The starting design is an 85-residue helical minibinder that lays its second and third helices against the C-terminal region of its target, an HD/PDEase domain-containing protein.

Target sequence: MLQLPESEFILKKLTDELAPHLHYHSVAHTIDVFKTAEYLAEKENIDVADTKLLLIAALYHDSGYLHQSVGHESVSCKIASDVLPTFGYNPDEVEKIKTIIKATQLPQNPGSKLEKIICDADLDYLGRDDFFETGYKLYLEMLAEGRIANEEDWNRLQVDFLRQHRYFTTTAQQLRNKKKDQNLTILLSKLLP

Starting binder: QNEANKKLIKALAKILVKLGKEIEELLKDNSPASKKKIKEIAKEYVKIFFEVYDLYQESNDDDDDDAADKLFDEFLVVAEKIYDQ

Predicted structure:
Amino acid sequence: MLQLPESEFILKKLTDELAPHLHYHSVAHTIDVFKTAEYLAEKENIDVADTKLLLIAALYHDSGYLHQSVGHESVSCKIASDVLPTFGYNPDEVEKIKTIIKATQLPQNPGSKLEKIICDADLDYLGRDDFFETGYKLYLEMLAEGRIANEEDWNRLQVDFLRQHRYFTTTAQQLRNKKKDQNLTILLSKLLP
Amino acid sequence: QNEANKKLIKALAKILVKLGKEIEELLKDNSPASKKKIKEIAKEYVKIFFEVYDLYQESNDDDDDDAADKLFDEFLVVAEKIYDQ
């Protein structure tokens, strides 16, 4: 599905036009979320039609970063609404894709199974071995935007975020919960006296 | 090598349980003296936790993986209580 014309369209725009300071919200992140959503959809027995809509939503979910960081989800939905009909998506398909994109907004509160999958895919890194490396990219991005002051504030924000976060699918819980708890433990140890 | 590590893990785990119980008891009292004592004990508690964690990562397949998971879950509970203070 990465070779679909609508997939190639958005990936080229993200590659060519994303601001250089977006170390975390990069093309690599979009592809990572796409691949994770594909894996979760397979393990959660999602049908082919819904899987296609989910994976297109994954490719478009951060496209709002072409314009802005804050409120990017609504801009992503507008880009999807403007672009996807030109590739043959009907209004019902576009609305479903937009609902999936909107589910990535924080705080996460997914209702449908597809919304749960995209939420888990979007934050898959919290329970991975590369958590600290990937998180540091987001720190640098937020630092450049003036949204975080220093690493201590960043570590506190990460602790609070991890404590509130939950994986929603059984697959993600089984795969990621233990490592997420280990990552949280390491963060807490940096902040204890 | 692995038997020495298993014996050391067991000894350190006993110390972790003791320190965790001391911290939890002190947390019942919100006095400045208890908070100062918690900070002092927490330094040793965290140090020993990482010693156990490192030794567990070095050991081969251990039939007591559930014991390690329980110890790490206990540490996380106590660490969160200190953080919330």
């Amino acid at each position: 599905m990465l070779q679909l014309p609508e997939s190639e369209f958005i990936l080229k725009k993200l590659t060519d036009e994303l601001a250089p300071h977006l170390h975390y919200h990069s093309v690599a992140h979009t592809i990572d979320v796409f691949k994770t959503a594909e894996y979760l959809a397979e393990k959660e027995n999602i049908d082919v039609a819904d899987t296609k809509l989910l994976l297109i939503a994954a490719l478009y979910h951060d496209s709002g970063y072409l314009h802005q960081s804050v409120g990017h989800e609504s801009v992503s939905c507008k880009i999807a609404s403007d672009v996807l009909p030109t590739f043959g998506y009907n209004p019902d398909e576009v609305e479903k894709i937009k609902t999936i994109i909107k589910a990535t907004q924080l705080p996460q509160n997914p209702g449908s199974k597809l919304e749960k999958i995209i939420c888990d895919a979007d934050l898959d890194y919290l329970g991975r071995d590369d958590f600290f490396e990937t998180g540091y990219k987001l720190y640098l991005e937020m630092l450049a935007e003036g949204r975080i002051a220093n690493e201590e504030d960043w570590n506190r924000l990460q602790v609070d975020f991890l404590r509130q976060h939950r994986y929603f699918t059984t697959t993600a819980q089984q795969l990621r919960n233990k490592k997420k708890d280990q990552n949280l433990t390491i963060l807490l140890s940096k902040l204890l006296p | 090598q692995n038997e020495a590590n298993k014996k050391l893990i067991k000894a350190l785990a006993k110390i972790l349980v003791k320190l965790g119980k001391e911290i939890e008891e002190l947390l019942k009292d919100n006095s400045p003296a208890s908070k100062k004592k918690i900070k002092e004990i927490a330094k040793e508690y965290v140090k020993i936790f990482f010693e156990v964690y490192d030794l567990y990562q070095e050991s081969n397949d251990d039939d007591d993986d559930d014991a390690a998971d329980k110890l790490f879950d206990e540490f996380l509970v106590v660490a969160e209580k200190i953080y919330d203070q």

All complexes here are computed models, and all binding outcomes are predictions rather than measurements.

Most of the site is one target helix, which presents Thr185, Ile186, Leu188 and Ser189 and leads into a loop at Leu192 and Pro193. The binder covers this strip mainly with hydrophobic side chains. Around it, binder Asp69 forms a salt bridge with target Lys178, while binder Glu80 and Asp84 pair with Arg163 on a neighboring target helix. Every mutation is in the binder, and every residue numbered above 150 belongs to the target. The starting design is our first running best.

## Mutant 1: K39M, A42V, V46A, E80D

Binder Lys39 and Ala42 rest on target Pro193, Val46 meets Ser189 and Leu192, and Glu80 pairs with Arg163. Applied to this binder, the four mutations are predicted to be highly detrimental to binding, and none is kept. The mutant has no reliable placement on the target. Shorter side chains at 46 and 80 may fall short of their partners, but we cannot separate the effects.

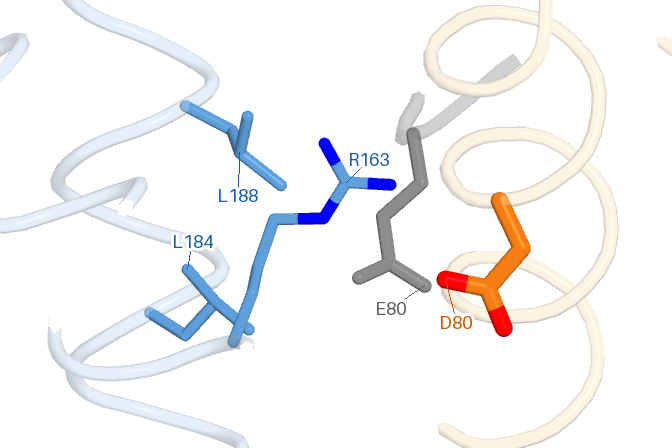
E80D laid onto the earlier design's pose near target Arg163, Leu184 and Leu188, with the old side chain gray, the new one orange and target residues blue. Dashes in these pictures mark polar contacts in a single prediction; only those that persist from model to model count as bonds in the text.

## Mutant 2: Y53H

Binder Tyr53 only grazes target Gln182. In this binder, Y53H leaves predicted binding about the same, so the running best stands. Histidine grazes the same residue, which may explain the tolerance. Elsewhere, binder Ile82 gains contact with Pro193 as Ala42 loses it, and Val46 leaves Leu192.

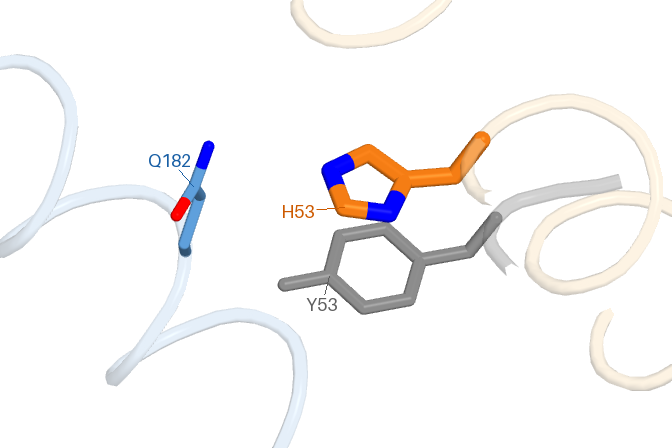
Y53H beside target Gln182.

## Mutant 3: K43V, A79K

Binder Lys43 lies against target Pro193, and Ala79 against Leu188. If we introduce K43V and A79K, we expect much looser binding, and the pair is dropped. No dependable complex emerges. A long, charged lysine may fit poorly where alanine meets a leucine, though K43V could also contribute.

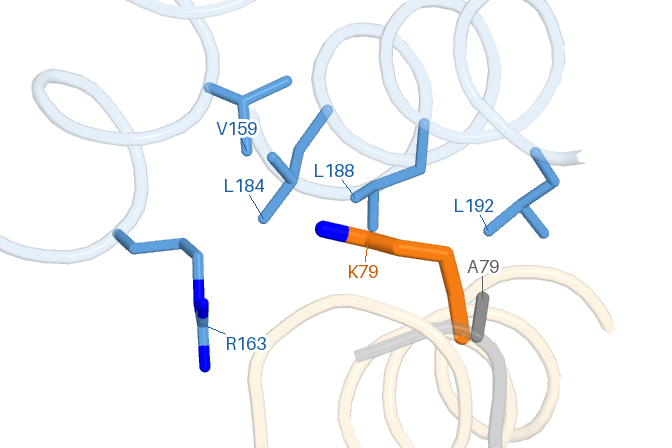
A79K laid onto the earlier design's pose, near target Leu184, Leu188 and Leu192.

## Mutant 4: V46L, F49S, F50L, Y53F

Along binder helix 2, Val46 contacts target Ser189 and Leu192, Phe49 covers Thr185, Phe50 meets Ile186 and Ser189, and Tyr53 brushes Gln182. Together, the mutations are predicted to be detrimental to binding, so we keep the starting design. The new contacts are uncertain. One plausible cost is the nonpolar surface lost when serine replaces Phe49.

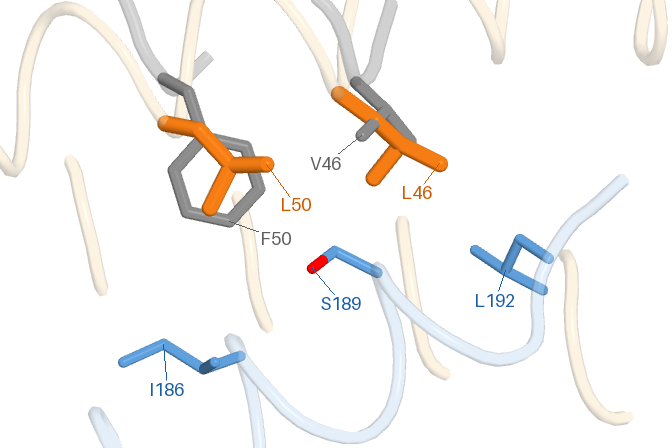
V46L and F50L with target Ile186, Ser189 and Leu192.

## Mutant 5: A42I, D84W

Binder Ala42 touches target Pro193, and Asp84 makes a salt bridge with Arg163. Here, A42I with D84W sharply reduces predicted binding and is set aside. The mutant's position is unresolved. Tryptophan cannot supply the negative charge, and either larger side chain might crowd the interface.

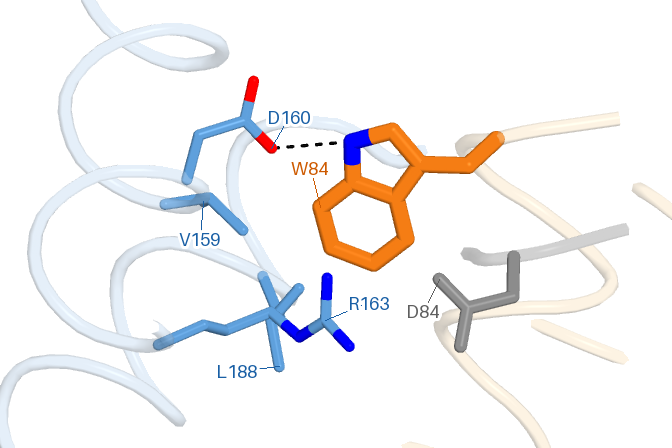
D84W with target Val159, Asp160, Arg163 and Leu188.

## Mutant 6: F50I

Binder Phe50 lies across target Ile186 and Ser189. If we introduce F50I, the prediction is tighter binding, and this mutant becomes the running best. Ile50 only skims Ser189, while binder Tyr53 now settles against Ile186. Removing the bulky ring may let its neighbor seat better, so a residue in contact is not necessarily the best occupant of its position.

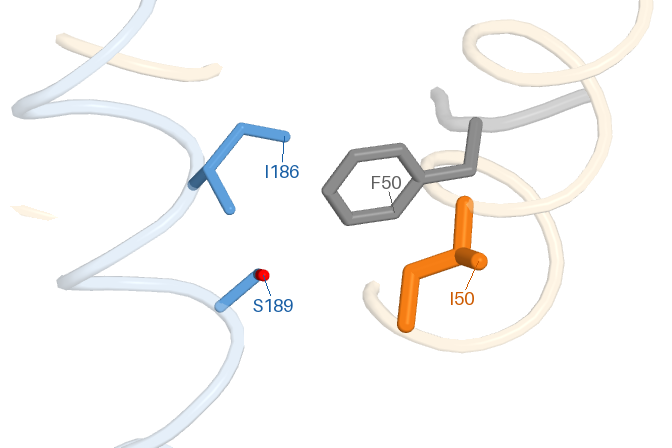
F50I beside target Ile186 and Ser189.

## Mutant 7: E80Q

Binder Glu80 both leans on target Arg163 and pairs with its charge. Applied to the running best, E80Q is predicted to harm binding and is not retained. Gln80 still lies against Arg163, but a hydrogen bond replaces the salt bridge. Because the shape hardly changes, the likely cost is losing the charge attraction while keeping a polar group.

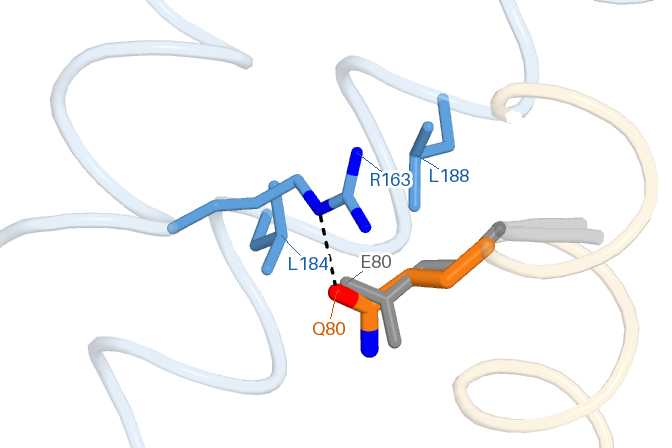
E80Q with target Arg163, Leu184 and Leu188.

## Mutant 8: V46M, Y83G

Binder Val46 meets target Ser189 and Leu192, while Tyr83 covers Val159 and Leu188 and hydrogen-bonds to Asp160. In this binder, the pair greatly reduces computed binding and is discarded. There is no trustworthy bound arrangement to inspect. Glycine removes the whole tyrosine side chain and may loosen the helix end, although methionine may share the blame.

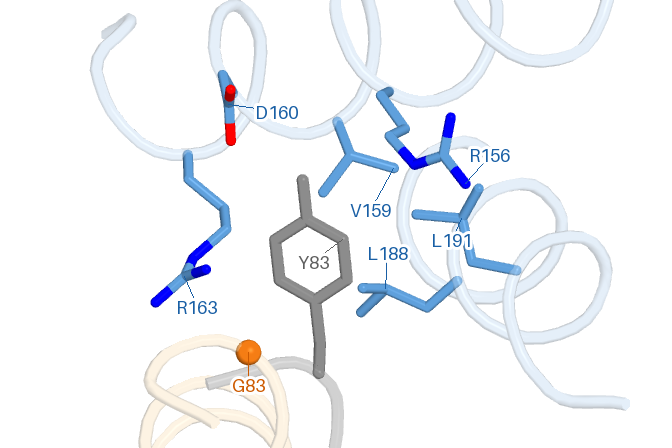
Y83G with target residues including Val159, Asp160 and Leu188.

## Mutant 9: Q57E, E80L

Binder Gln57 has no lasting target contact, and Glu80 holds its salt bridge to Arg163. If we introduce Q57E and E80L, we expect tighter binding, and both join F50I in the running best. Glu57 makes no steady contact either, but Leu80 lies against both Arg163 and Leu188. Added hydrophobic contact could repay the lost salt bridge in a way glutamine cannot, though a contribution from Q57E remains possible.

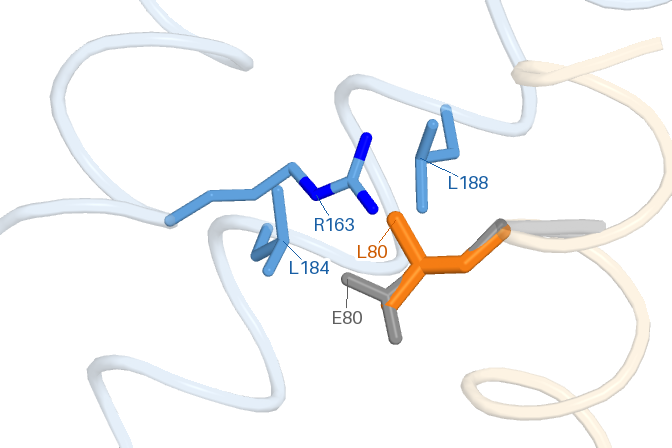
E80L with target Arg163, Leu184 and Leu188.

## Mutant 10: F49L, Y53F

Binder Phe49 rests on target Thr185, and Tyr53 on Ile186. Applied together, F49L and Y53F are predicted to be very damaging to binding, and neither is kept. Leu49 retains Thr185, while Phe53 shifts to Asp181, Gln182 and Thr185. Binder Ile50 gains Thr185 and Ile186, and Tyr56 hydrogen-bonds to Lys178, but Ala42, Asp69 and Phe75 lose packing contacts. The binder seems to reseat less favorably despite its new interactions.

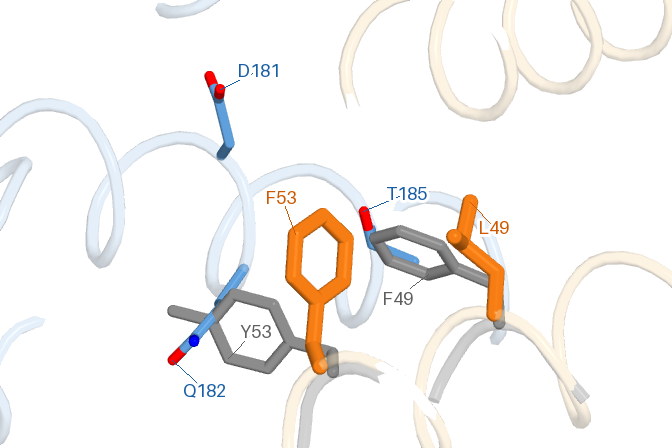
Y53F and F49L near target Asp181, Gln182 and Thr185, with the old binder laid onto the new pose.

## Mutant 11: F49K, F75H, L80I, Y83F

Binder Phe49 and Phe75 share target Thr185, Leu80 meets Arg163 and Leu188, and Tyr83 covers Val159 and Leu188. This combination strongly reduces predicted binding, leaving the running best unchanged. No clear binding mode appears. Exchanging two phenylalanines for charged or polar residues may disrupt the nonpolar center of the interface.

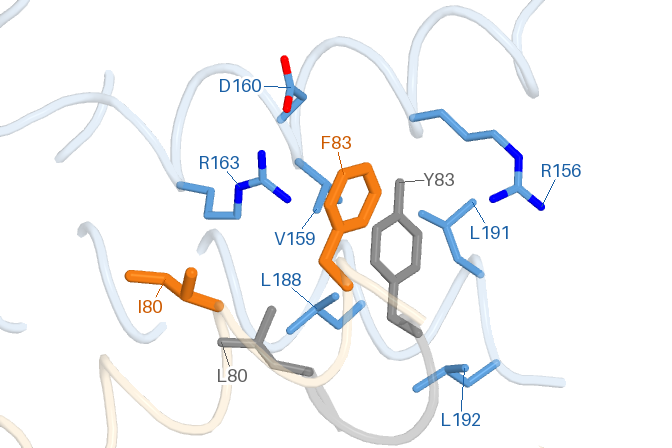
Y83F and L80I with target residues including Val159, Asp160, Arg163 and Leu188.

## Mutant 12: F72I, L76F, Y83F, D84E

On binder helix 3, Phe72 brushes target Gln182 and Thr185, Leu76 contacts Asp181 and Leu184, Tyr83 covers Val159 and Leu188, and Asp84 pairs with Arg163. If we introduce all four mutations, the modeled result is far looser binding, so we leave them behind. With no credible complex, contacts cannot explain the loss. Each exchange is chemically conservative, which suggests that shape matters too.

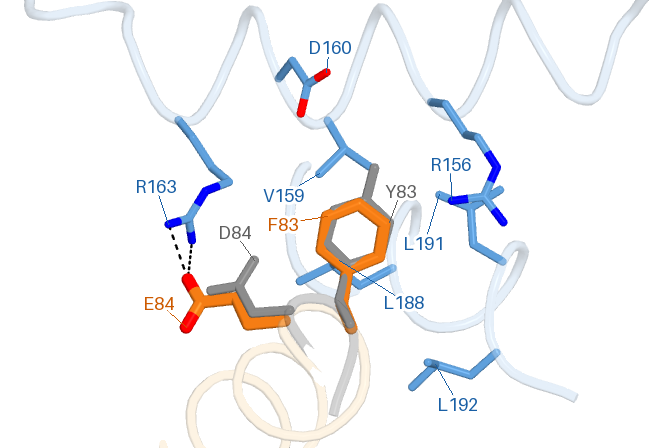
Y83F and D84E with target residues including Val159, Asp160, Arg163 and Leu188.

## Mutant 13: L8R, L16N, D54N, A79G

Binder Leu8 and Leu16 in helix 1 and Asp54 in helix 2 make no persistent target contact, while Ala79 sits on Leu188. Applied to this binder, the set is predicted to benefit binding, and all four mutations enter the running best.

The first three positions still lack stable contacts, and Gly79 lightly brushes Leu188 and Leu192. Binder Phe75 gains Ser189, Asp69 loses its packing against Lys178, and Asp73 no longer sits near the like charge of Asp181. Glycine usually costs helix stability, but here it may allow a closer fit. Indirect effects of the other three mutations could also be responsible.

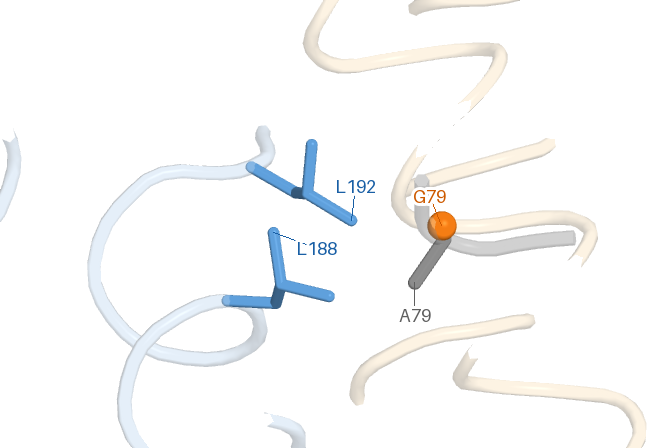
A79G beside target Leu188 and Leu192.

## Mutant 14: V46I, G79A

Binder Val46 contacts target Ser189 and Leu192, and Gly79 skims Leu188 and Leu192. In this binder, adding a carbon at each position reduces predicted binding, so valine and glycine stay. Ile46 keeps the same partners and Ala79 regains Leu188, but binder Phe75 loses Ser189. This fits the idea that bulk holds the helices apart, without telling us which mutation matters more.

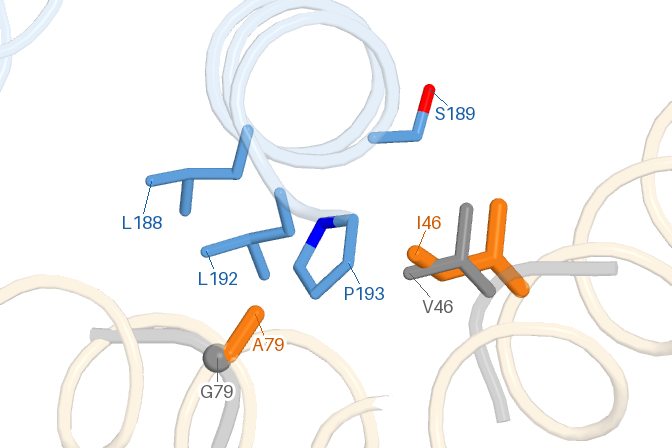
V46I and G79A with target Leu188, Ser189, Leu192 and Pro193.

## Mutant 15: F49L

Binder Phe49 now spans target Thr185, Ile186 and Ser189. If we introduce F49L, we expect roughly steady binding, and the running best keeps phenylalanine. Leu49 reaches only Thr185, so covering that residue may be enough. This points toward Y53F, or the combination, as the problem in mutant 10, although the surrounding sequence differs.

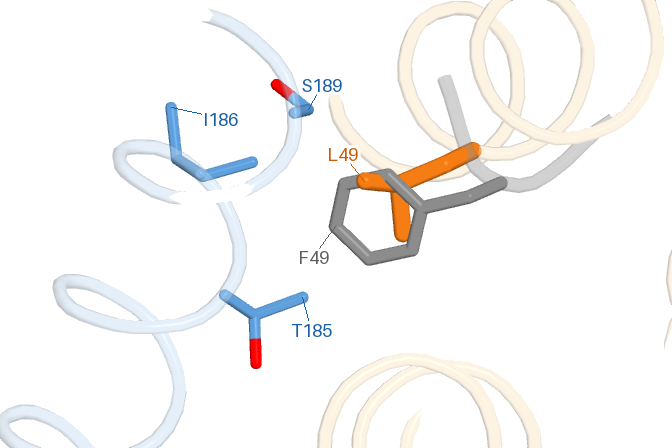
F49L with target Thr185, Ile186 and Ser189.

## What the target favors

The overall best is mutant 13, which carries L8R, L16N, F50I, D54N, Q57E, A79G and E80L. It is predicted to bind far better than the starting design, and its interface is modeled with confidence.

Final binder: QNEANKKRIKALAKINVKLGKEIEELLKDNSPASKKKIKEIAKEYVKIFIEVYNLYEESNDDDDDDAADKLFDEFLVVGLKIYDQ

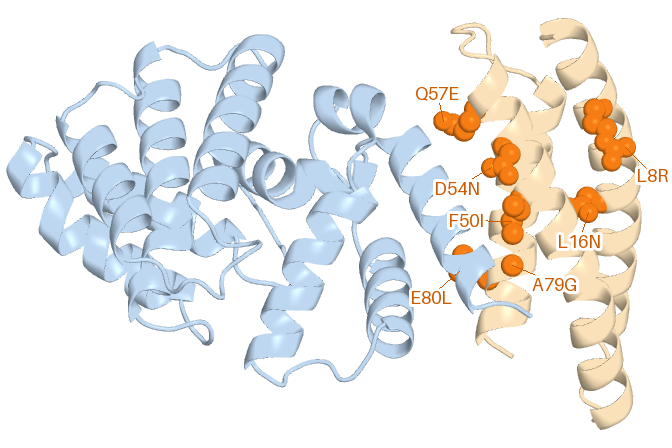
The final complex, with the target pale blue, the binder pale orange and side chains that differ from the start as orange spheres.

The predictions favor a close-fitting hydrophobic face along the target helix. Binder Phe49, Phe75 and Leu76 surround Thr185, with leucine tolerated at 49. Tyr53 covers Ile186, Val46 and Ile82 meet Leu192, and Lys39, Ala42 and Lys43 cradle Pro193. Isoleucine is preferred to phenylalanine at 50. Glycine at 79 and leucine at 80 also appear suitable near target Leu188, although each arrives with other mutations.

At the edges, the favored design keeps salt bridges from binder Asp69 to target Lys178 and from Asp84 to Arg163. Binder Tyr83 lies against Arg156, Val159 and Leu188 and hydrogen-bonds to Asp160.

The predictions argue against glutamine at 80. Less certainly, because the evidence comes from combined mutations, they also disfavor bulk at 79, resizing Val46, polar replacements at 49 and 75, phenylalanine at 53, and replacing Tyr83 or Asp84.